# Redesigning a minibinder against a Nocardia YbaB/EbfC protein

Our target was a YbaB/EbfC family nucleoid-associated protein from Nocardia, or possibly one domain of it: MGDVARQQEEFERELIQVQRRIDRVVEECRTEEYRESSPDGLASVRVGGTGEVLDITLPRGFGDLNRPSWALGDDIDAAAGAIVAAVNAARSRAAEVAAQRFSEEFPVGEGFRG

Our starting point was this 70-residue minibinder: GNKKERLKELEAKVPEKLGAAIKRFTEKEVAKIFVEFLKRVKKIDPEKFEEILELVKKRFPDHPEVFKEL

Predicted starting complex, target first:
């Protein structure tokens, strides 16, 4: 009778502690920033540790409206490709660091032991 | 038993969920960047805006919702 209630309370405390540790690691990841440039140099990005795009820098002259529409289309396509490449590189690094942080927080074995 | 399994499931899914969330937002976020560019074009040259809008919509066909701001 008391043993079952005690085991249930211990389990609930374990769940709360796991959730708190997860939240802390997620918050640590969220405060990280990763900067990457595309290979062609058209785009540089800053991405947070949870994948949010924080900033994008394009070349000076991007969006020059005096150019014909077909040249602007090429600019859009090149910039989109560059941004995707830079963001994917930054997000890959963010994911790698997140995996490392969770491995450090939850070492092999039981999830509640440090 | 069942309690330990639920805890292990929670621990095992967090890194995977975070990585999946990161990957899912790439195209939408890029499309939003071009929406901000289009807002500037609309103020400067409405004829060019219409031409460029169609080019951007073609490039990001899976995210029509981001263009509602225009």
């Amino acid at each position: 009778m008391g043993d079952v209630a005690r085991q249930q309370e211990e389990f609930e405390r374990e769940l709360i502690q796991v959730q708190r540790r997860i939240d802390r690691v997620v918050e640590e990841c969220r405060t990280e920033e990763y900067r990457e440039s595309s290979p062609d140099g058209l785009a540089s990005v800053r991405v947070g540790g949870t994948g949010e795009v924080l900033d994008i820098t394009l070349p000076r002259g991007f969006g020059d409206l005096n150019r014909p529409s077909w040249a602007l289309g090429d600019d859009i396509d090149a910039a989109a490709g560059a941004i995707v490449a830079a963001v994917n590189a930054a997000r890959s690094r963010a994911a790698e660091v997140a995996a490392q942080r969770f491995s450090e927080e939850f070492p092999v074995g039981e999830g509640f032991r440090g | 038993g069942n309690k330990k399994e639920r805890l292990k499931e929670l621990e095992a899914k967090v890194p995977e969920k975070l990585g999946a969330a990161i990957k899912r937002f790439t195209e939408k976020e890029v499309a939003k960047i071009f929406v901000e560019f289009l807002k500037r074009v609309k103020k400067i040259d409405p004829e060019k805006f219409e031409e460029i809008l169609e080019l951007v919509k073609k490039r990001f066909p899976d995210h029509p919702e981001v263009f509602k701001e225009l």

Let's begin with the site. The binder's long first helix lay across the target, its early turns meeting target F11, L15, V18 and F102. Farther along, binder V30, I33 and F34 covered a nonpolar surface formed by target I56, F62, I76 and A80. The binder's second helix rested against target L72, G73 and I76, with polar links to S69 and D77.

Every structure and binding effect here was computed, and none was tested by experiment. Each candidate was built from, and compared with, the best design so far, which I'll call the reference. Mutations always name binder residues.

## 1. R6K, I22Q and E29Q

All three mutations fell in the first helix. Binder R6 had touched target F11, binder I22 had leaned on target T50, R91 and A94, and binder E29 had formed a salt bridge with that same R91.

The modelled interaction got stronger, and this candidate became the reference. K6 reached target F11 and L15, Q22 had no lasting contact, and Q29 only grazed R91. Meanwhile, binder K17 gained target I22 and V26 and a salt bridge to D23. Those gains may have outweighed the losses, but this candidate alone couldn't single out a mutation.

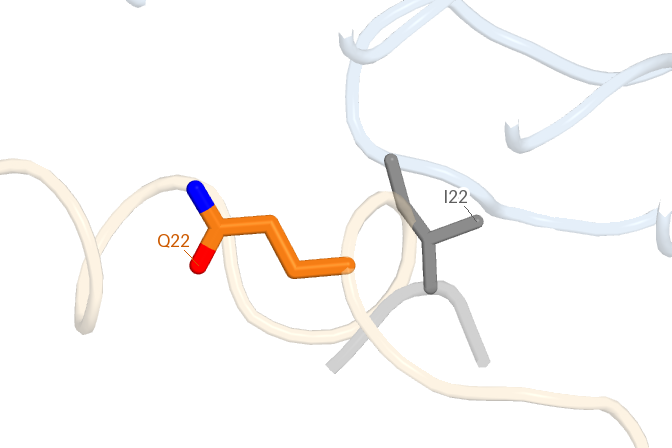
The I22Q site, with the old binder laid onto the new pose, the old side chain gray and the new one orange; target residues, blue in close-ups, are too distant to appear here. Here and below, any dashes link polar atoms that lie close in one sampled model; the text counts only contacts that most of the models share.

## 2. A20P

Binder A20, midway along the first helix, sat against target G51 and made a backbone hydrogen bond to target R91.

With proline there, predicted binding was about the same, so the reference stayed. P20 kept G51 but lost the hydrogen bond, while binder K17 and F25 let go of target V26 and I83, respectively. The contacts didn't explain why this cost so little.

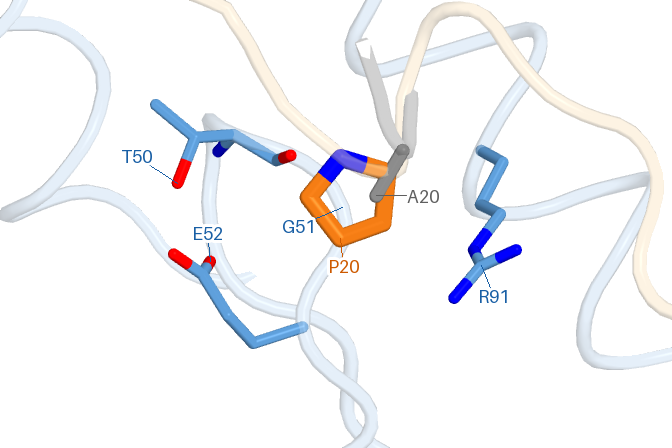
A20P beside target T50, G51, E52 and R91.

## 3. K6R and Q29E

Next came two reversions, at binder K6, which touched target F11 and L15, and at binder Q29, which grazed target R91.

This candidate was predicted to bind more tightly and took over as the reference. R6 touched target L15 and formed a possibly helpful salt bridge with E12, though E29 didn't recover its own. Binder F60 gained target A80, and binder F25 lost target I83. Notice that only I22Q now separated us from the start, so that mutation was favorable by itself, perhaps by letting the helix settle differently.

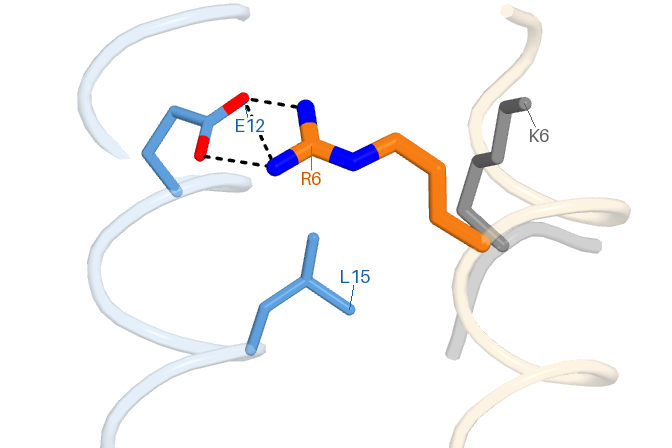
K6R with target E12 and L15, the old binder superimposed on the new pose.

## 4. R24F and F34Q

In the first helix, binder R24 touched target N88, and binder F34 nestled among target F62, I76 and A80.

The modelled interaction got far weaker, and both mutations were dropped. The binder could no longer be placed reliably, leaving no new contacts to read. Putting a polar amide on that greasy patch was a plausible cause, although R24F could have contributed.

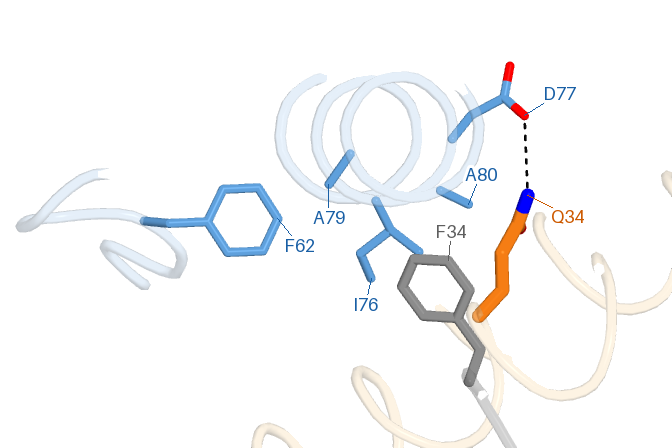
F34Q among target F62, I76, D77, A79 and A80.

## 5. R6Q

What about binder R6 alone, with its salt bridge to target E12 and its contact with L15?

Glutamine left predicted binding essentially unchanged, and the reference held. Q6 kept L15 without the salt bridge, suggesting that this charge pair had been worth little.

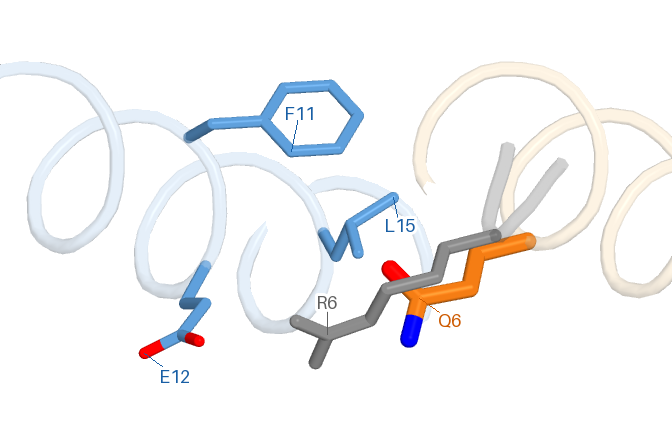
R6Q near target F11, E12 and L15.

## 6. V30A and I33F

These positions lay about a turn apart in the first helix. Binder V30 touched target A80 and V84, while binder I33 only just reached target I56 and I83.

The pair was predicted to bind better, and both mutations entered the reference. F33 pressed against target I56, L58 and I83, whereas A30 merely brushed V84. Binder F25 also gained target I83 and V84, and binder F34 gained target A79. The ring probably filled spare hydrophobic space, perhaps with alanine making room, but neither mutation was tried alone.

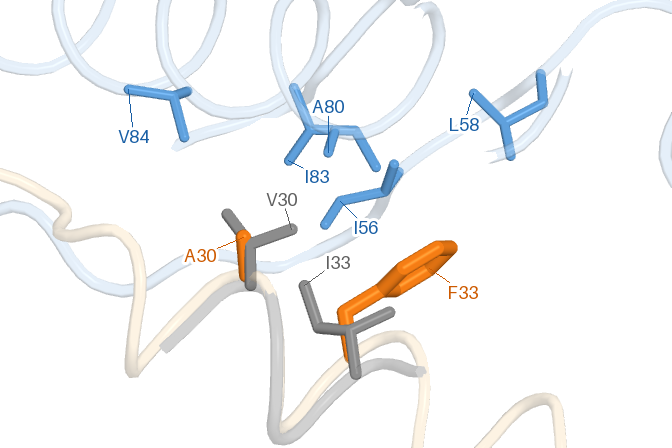
I33F and V30A with target I56, L58, A80, I83 and V84.

## 7. L7F, E11H and V14I

Back in the early turns, binder L7 touched target L15 and V18, binder E11 had no regular partner, and binder V14 met target I22 and F102.

The prediction hardly moved, so we kept the reference. F7 added target F11, E14 and F112, H11 found F106, and I14 kept valine's partners. Binder L10 also picked up target L15. Extra contact at this end apparently bought little.

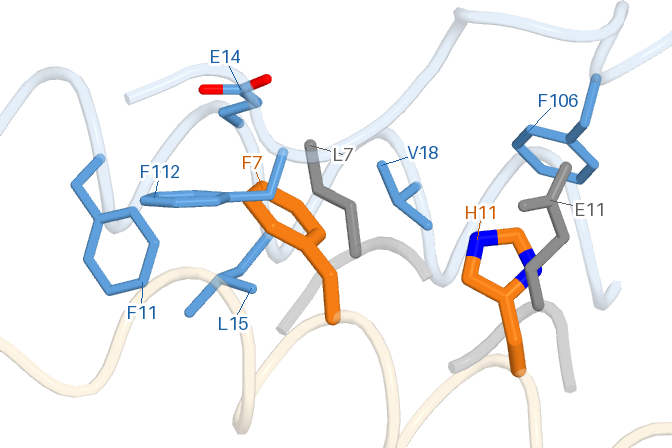
L7F and E11H with target F11, E14, L15, V18, F106 and F112.

## 8. R6Y and A20E

By now, binder R6 lay against target F11 and L15. Binder A20 touched target G51, and its backbone hydrogen-bonded to target R91 and the backbone of T50.

This candidate was predicted to bind more weakly and was set aside. Y6 scarcely reached L15, E20 held no contact, and binder F25 lost target R91. A long, charged glutamate may have suited that close backbone approach less well than compact alanine or proline, though we can't clear the tyrosine.

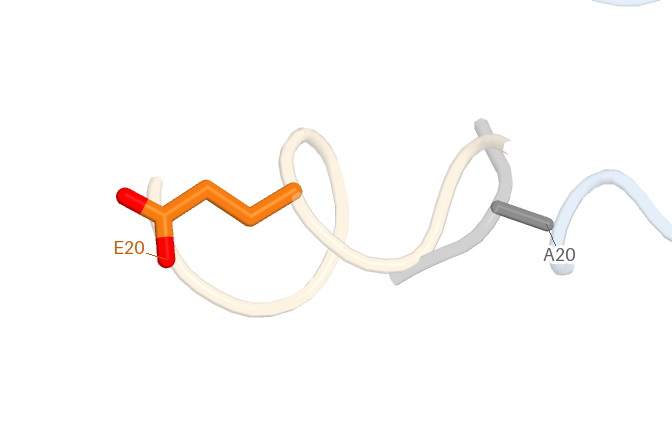
A20E, with the old binder overlaid on the new pose and no target residue near enough to draw.

## 9. K13L

Binder K13, in the first helix, had no persistent contact with the target.

Leucine made no real difference to predicted binding and wasn't carried forward. It only skimmed target Q19, presumably burying too little surface to matter.

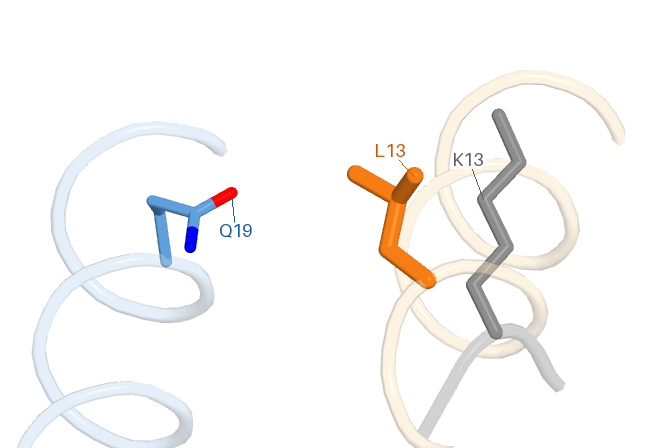
K13L next to target Q19.

## 10. K4F and A20P

Binder K4, near the chain's start, grazed target G114. Binder A20 still had its contact with target G51 and its backbone bonds to T50 and R91.

The modelled interaction stayed about level, and the reference stood. F4 found no stable partner, and P20 kept only G51. As in candidate 2, backbone hydrogen bonding here seemed dispensable.

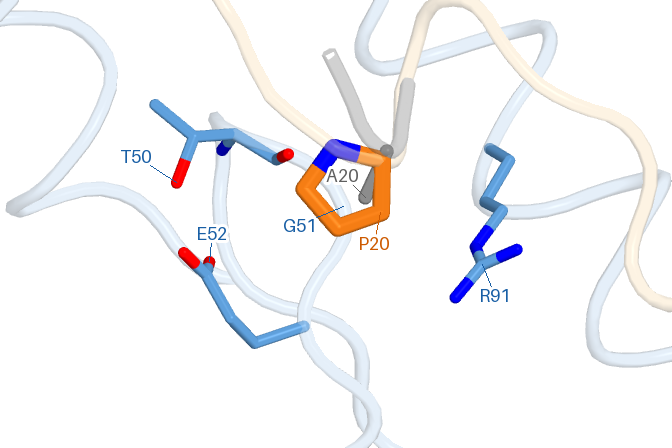
A20P alongside target T50, G51, E52 and R91.

## 11. E51Q

Let's cross to the second helix, where binder E51 hydrogen-bonded to target S69.

The glutamine version was predicted to bind about equally well and wasn't adopted. Q51 lost that bond and lightly touched target L65. Binder I52 gained L65, while binder F37, V41 and K48 lost their respective links to target G63, L65 and R67. Why these losses evened out wasn't clear from the contacts.

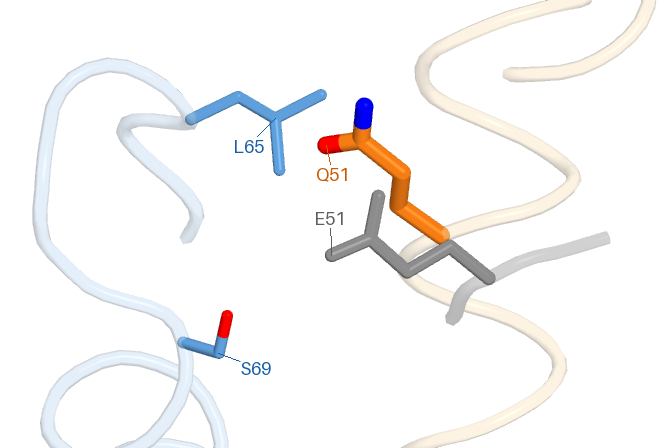
E51Q with target L65 and S69.

## 12. L7S

Here a small polar residue replaced binder L7, which lay against target L15 and V18.

Predicted binding held steady, leaving the reference in place. S7 touched target F112, and binder L10 gained target L15 and F112, possibly compensating. With both serine and phenylalanine tolerated, position 7 looked undemanding.

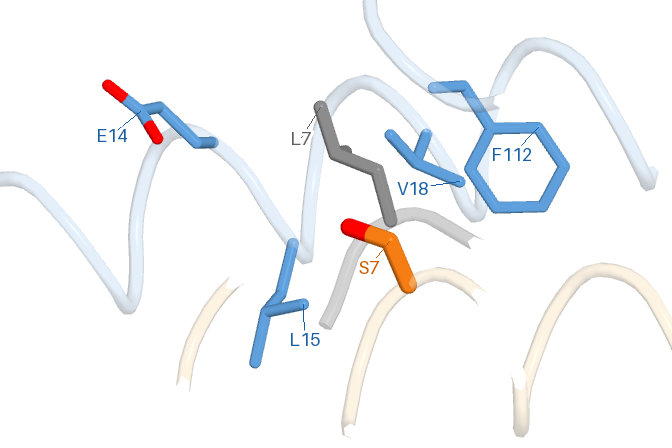
L7S near target E14, L15, V18 and F112.

## 13. K4F and R6K

Two familiar mutations came together, at binder K4, which grazed target G114, and binder R6, which touched target F11 and L15.

We saw no appreciable change in the modelled interaction, and neither was retained. F4 again lacked a partner, and K6 kept only F11. This tip of the helix probably contributed little.

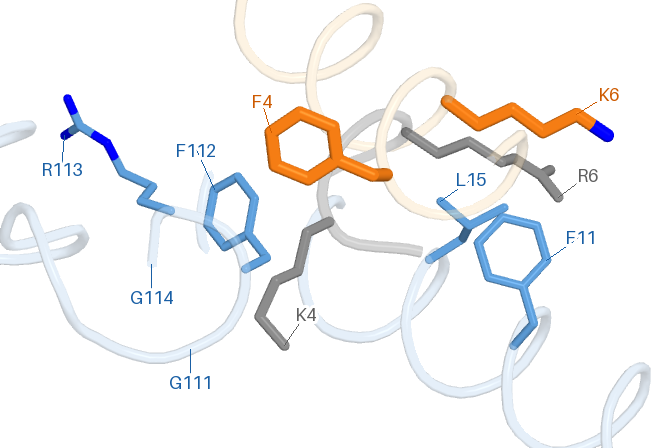
R6K and K4F with target F11, L15 and G111 through G114.

## 14. E5A and I52T

Binder E5 had no consistent target contact, while binder I52, in the second helix, rested on target L72.

This candidate was predicted to bind much like the reference, which remained. A5 was also unengaged, and T52 still met L72. Threonine branches like isoleucine and may have preserved enough of its shape.

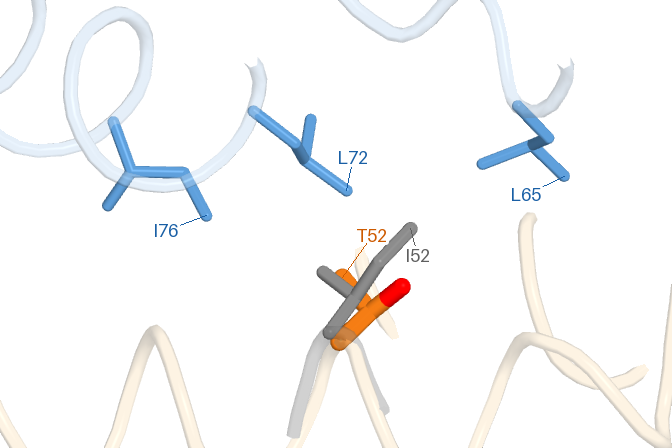
I52T among target L65, L72 and I76.

## 15. E27Y, F34I and V56P

Binder E27 grazed target V84, and binder F34 spanned target F62, I76, A79, A80 and I83. From the second helix, binder V56 also touched I76.

The trio was predicted to bind far worse and was discarded. Y27 reached target A80, but I34 only skimmed I76, A79 and A80, and P56 hardly met D77. Binder L55 lost target S69 and L72, and binder R59 lost I76, although binder A30 and F37 gained contacts. Removing the ring and putting proline into a helix were both plausible causes, and we couldn't separate them from each other or from E27Y.

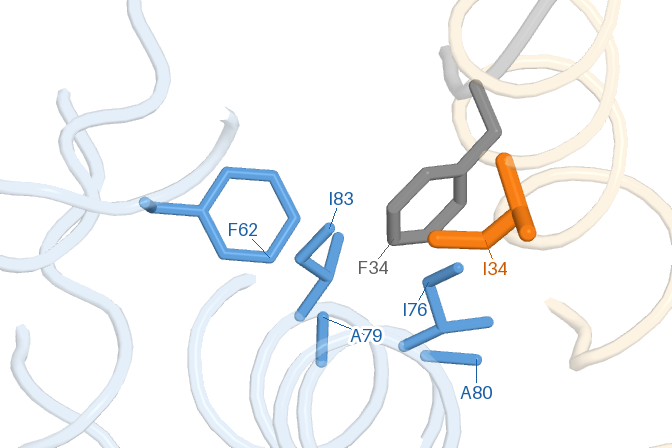
F34I with target F62, I76, A79, A80 and I83.

## 16. T26A

Binder T26, in the first helix, made only glancing contact with target V84.

With alanine, the modelled interaction got stronger, giving us a new reference. The pose shifted, and A26 settled against target V84 and V87. Binder E27, E29 and A30 gained target V84, V53 and I83, respectively. Binder K3 and R6 left target F11, and K3 lost its salt bridge to target E14. A smaller, helix-friendly side chain likely let this stretch sit closer to the nonpolar surface.

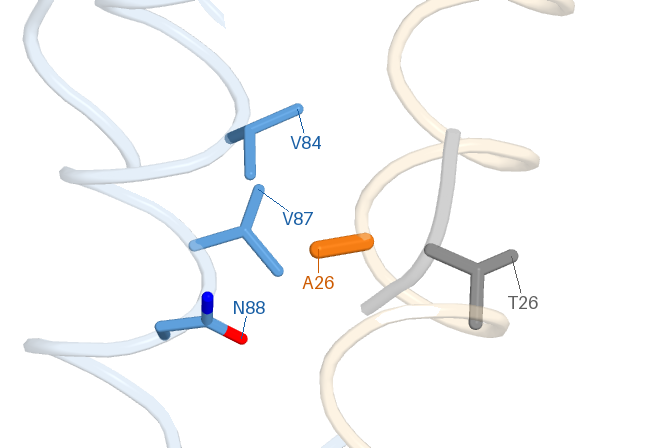
T26A facing target V84, V87 and N88.

## 17. F25W, K48Q and R59V

Binder F25 lay against target V53, V87 and R91. In the second helix, binder K48 touched target L65 and L72 and hydrogen-bonded to the R67 backbone, while binder R59 touched target A80.

This candidate was predicted to bind far more weakly, so the reference was kept. W25 retained the same partners, but Q48 and V59 made only faint contacts. Binder L55 lost target L72 and G73, and binder E27 lost target V84. The shorter side chains may have loosened the second helix, though tryptophan's bulk could also have interfered.

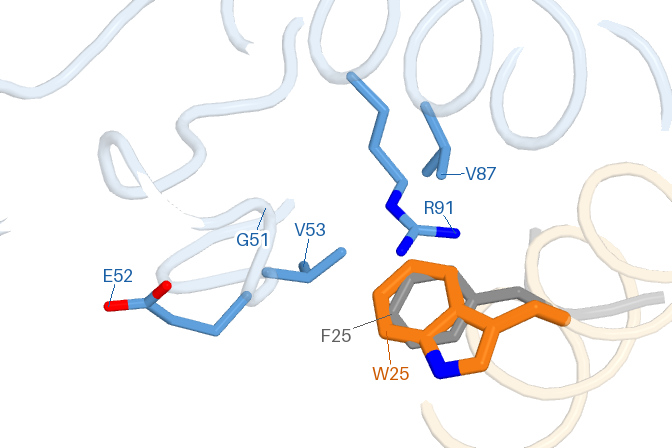
F25W with target G51, E52, V53, V87 and R91.

## What the predictions favored

The best design was candidate 16, carrying I22Q, T26A, V30A and I33F. It was predicted to bind far better than the start, with a confidently modelled interface.

Here is its sequence: GNKKERLKELEAKVPEKLGAAQKRFAEKEAAKFFVEFLKRVKKIDPEKFEEILELVKKRFPDHPEVFKEL

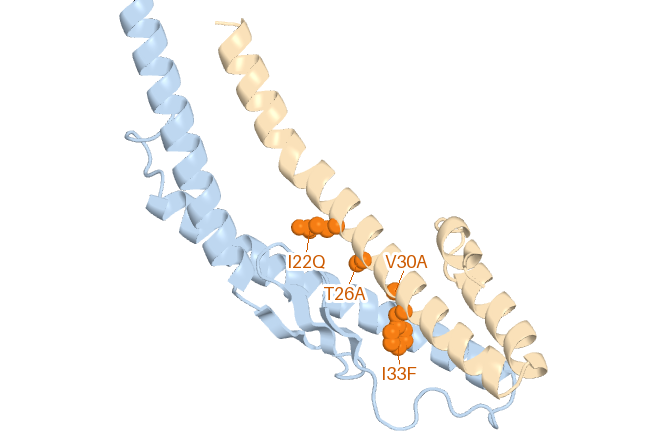
The whole final complex, with the target pale blue, the binder pale orange and side chains that differ from the start as orange spheres.

So what did this target want? The predictions favored aromatic rings along the binder's first helix: F25 against target V53, V87 and R91, F33 against I56, L58, F62 and I83, F34 against F62, I76, A79 and A80, and F37 against F62 and G63. Among those rings, they favored small alanines facing target I83, V84 and V87, at position 26 and, together with F33, at 30. They also preferred glutamine to isoleucine at 22.

In the second helix, the favored design kept nonpolar I52, L55 and V56 over target L72, G73 and I76, flanked by long K48 and R59. Threonine at 52 and glutamine at 51 were tolerated. Mutations in the binder's early turns offered little, and that region was absent from the final interface.

The predictions disfavored combinations that removed the F34 ring, put proline at 56, paired glutamate at 20 with tyrosine at 6, or shortened K48 and R59 while enlarging F25. None of those mutations was tested alone, so each warning applied to a group. Overall, the predictions favored a close hydrophobic fit, with rings where the target left room and alanines where the helices drew together.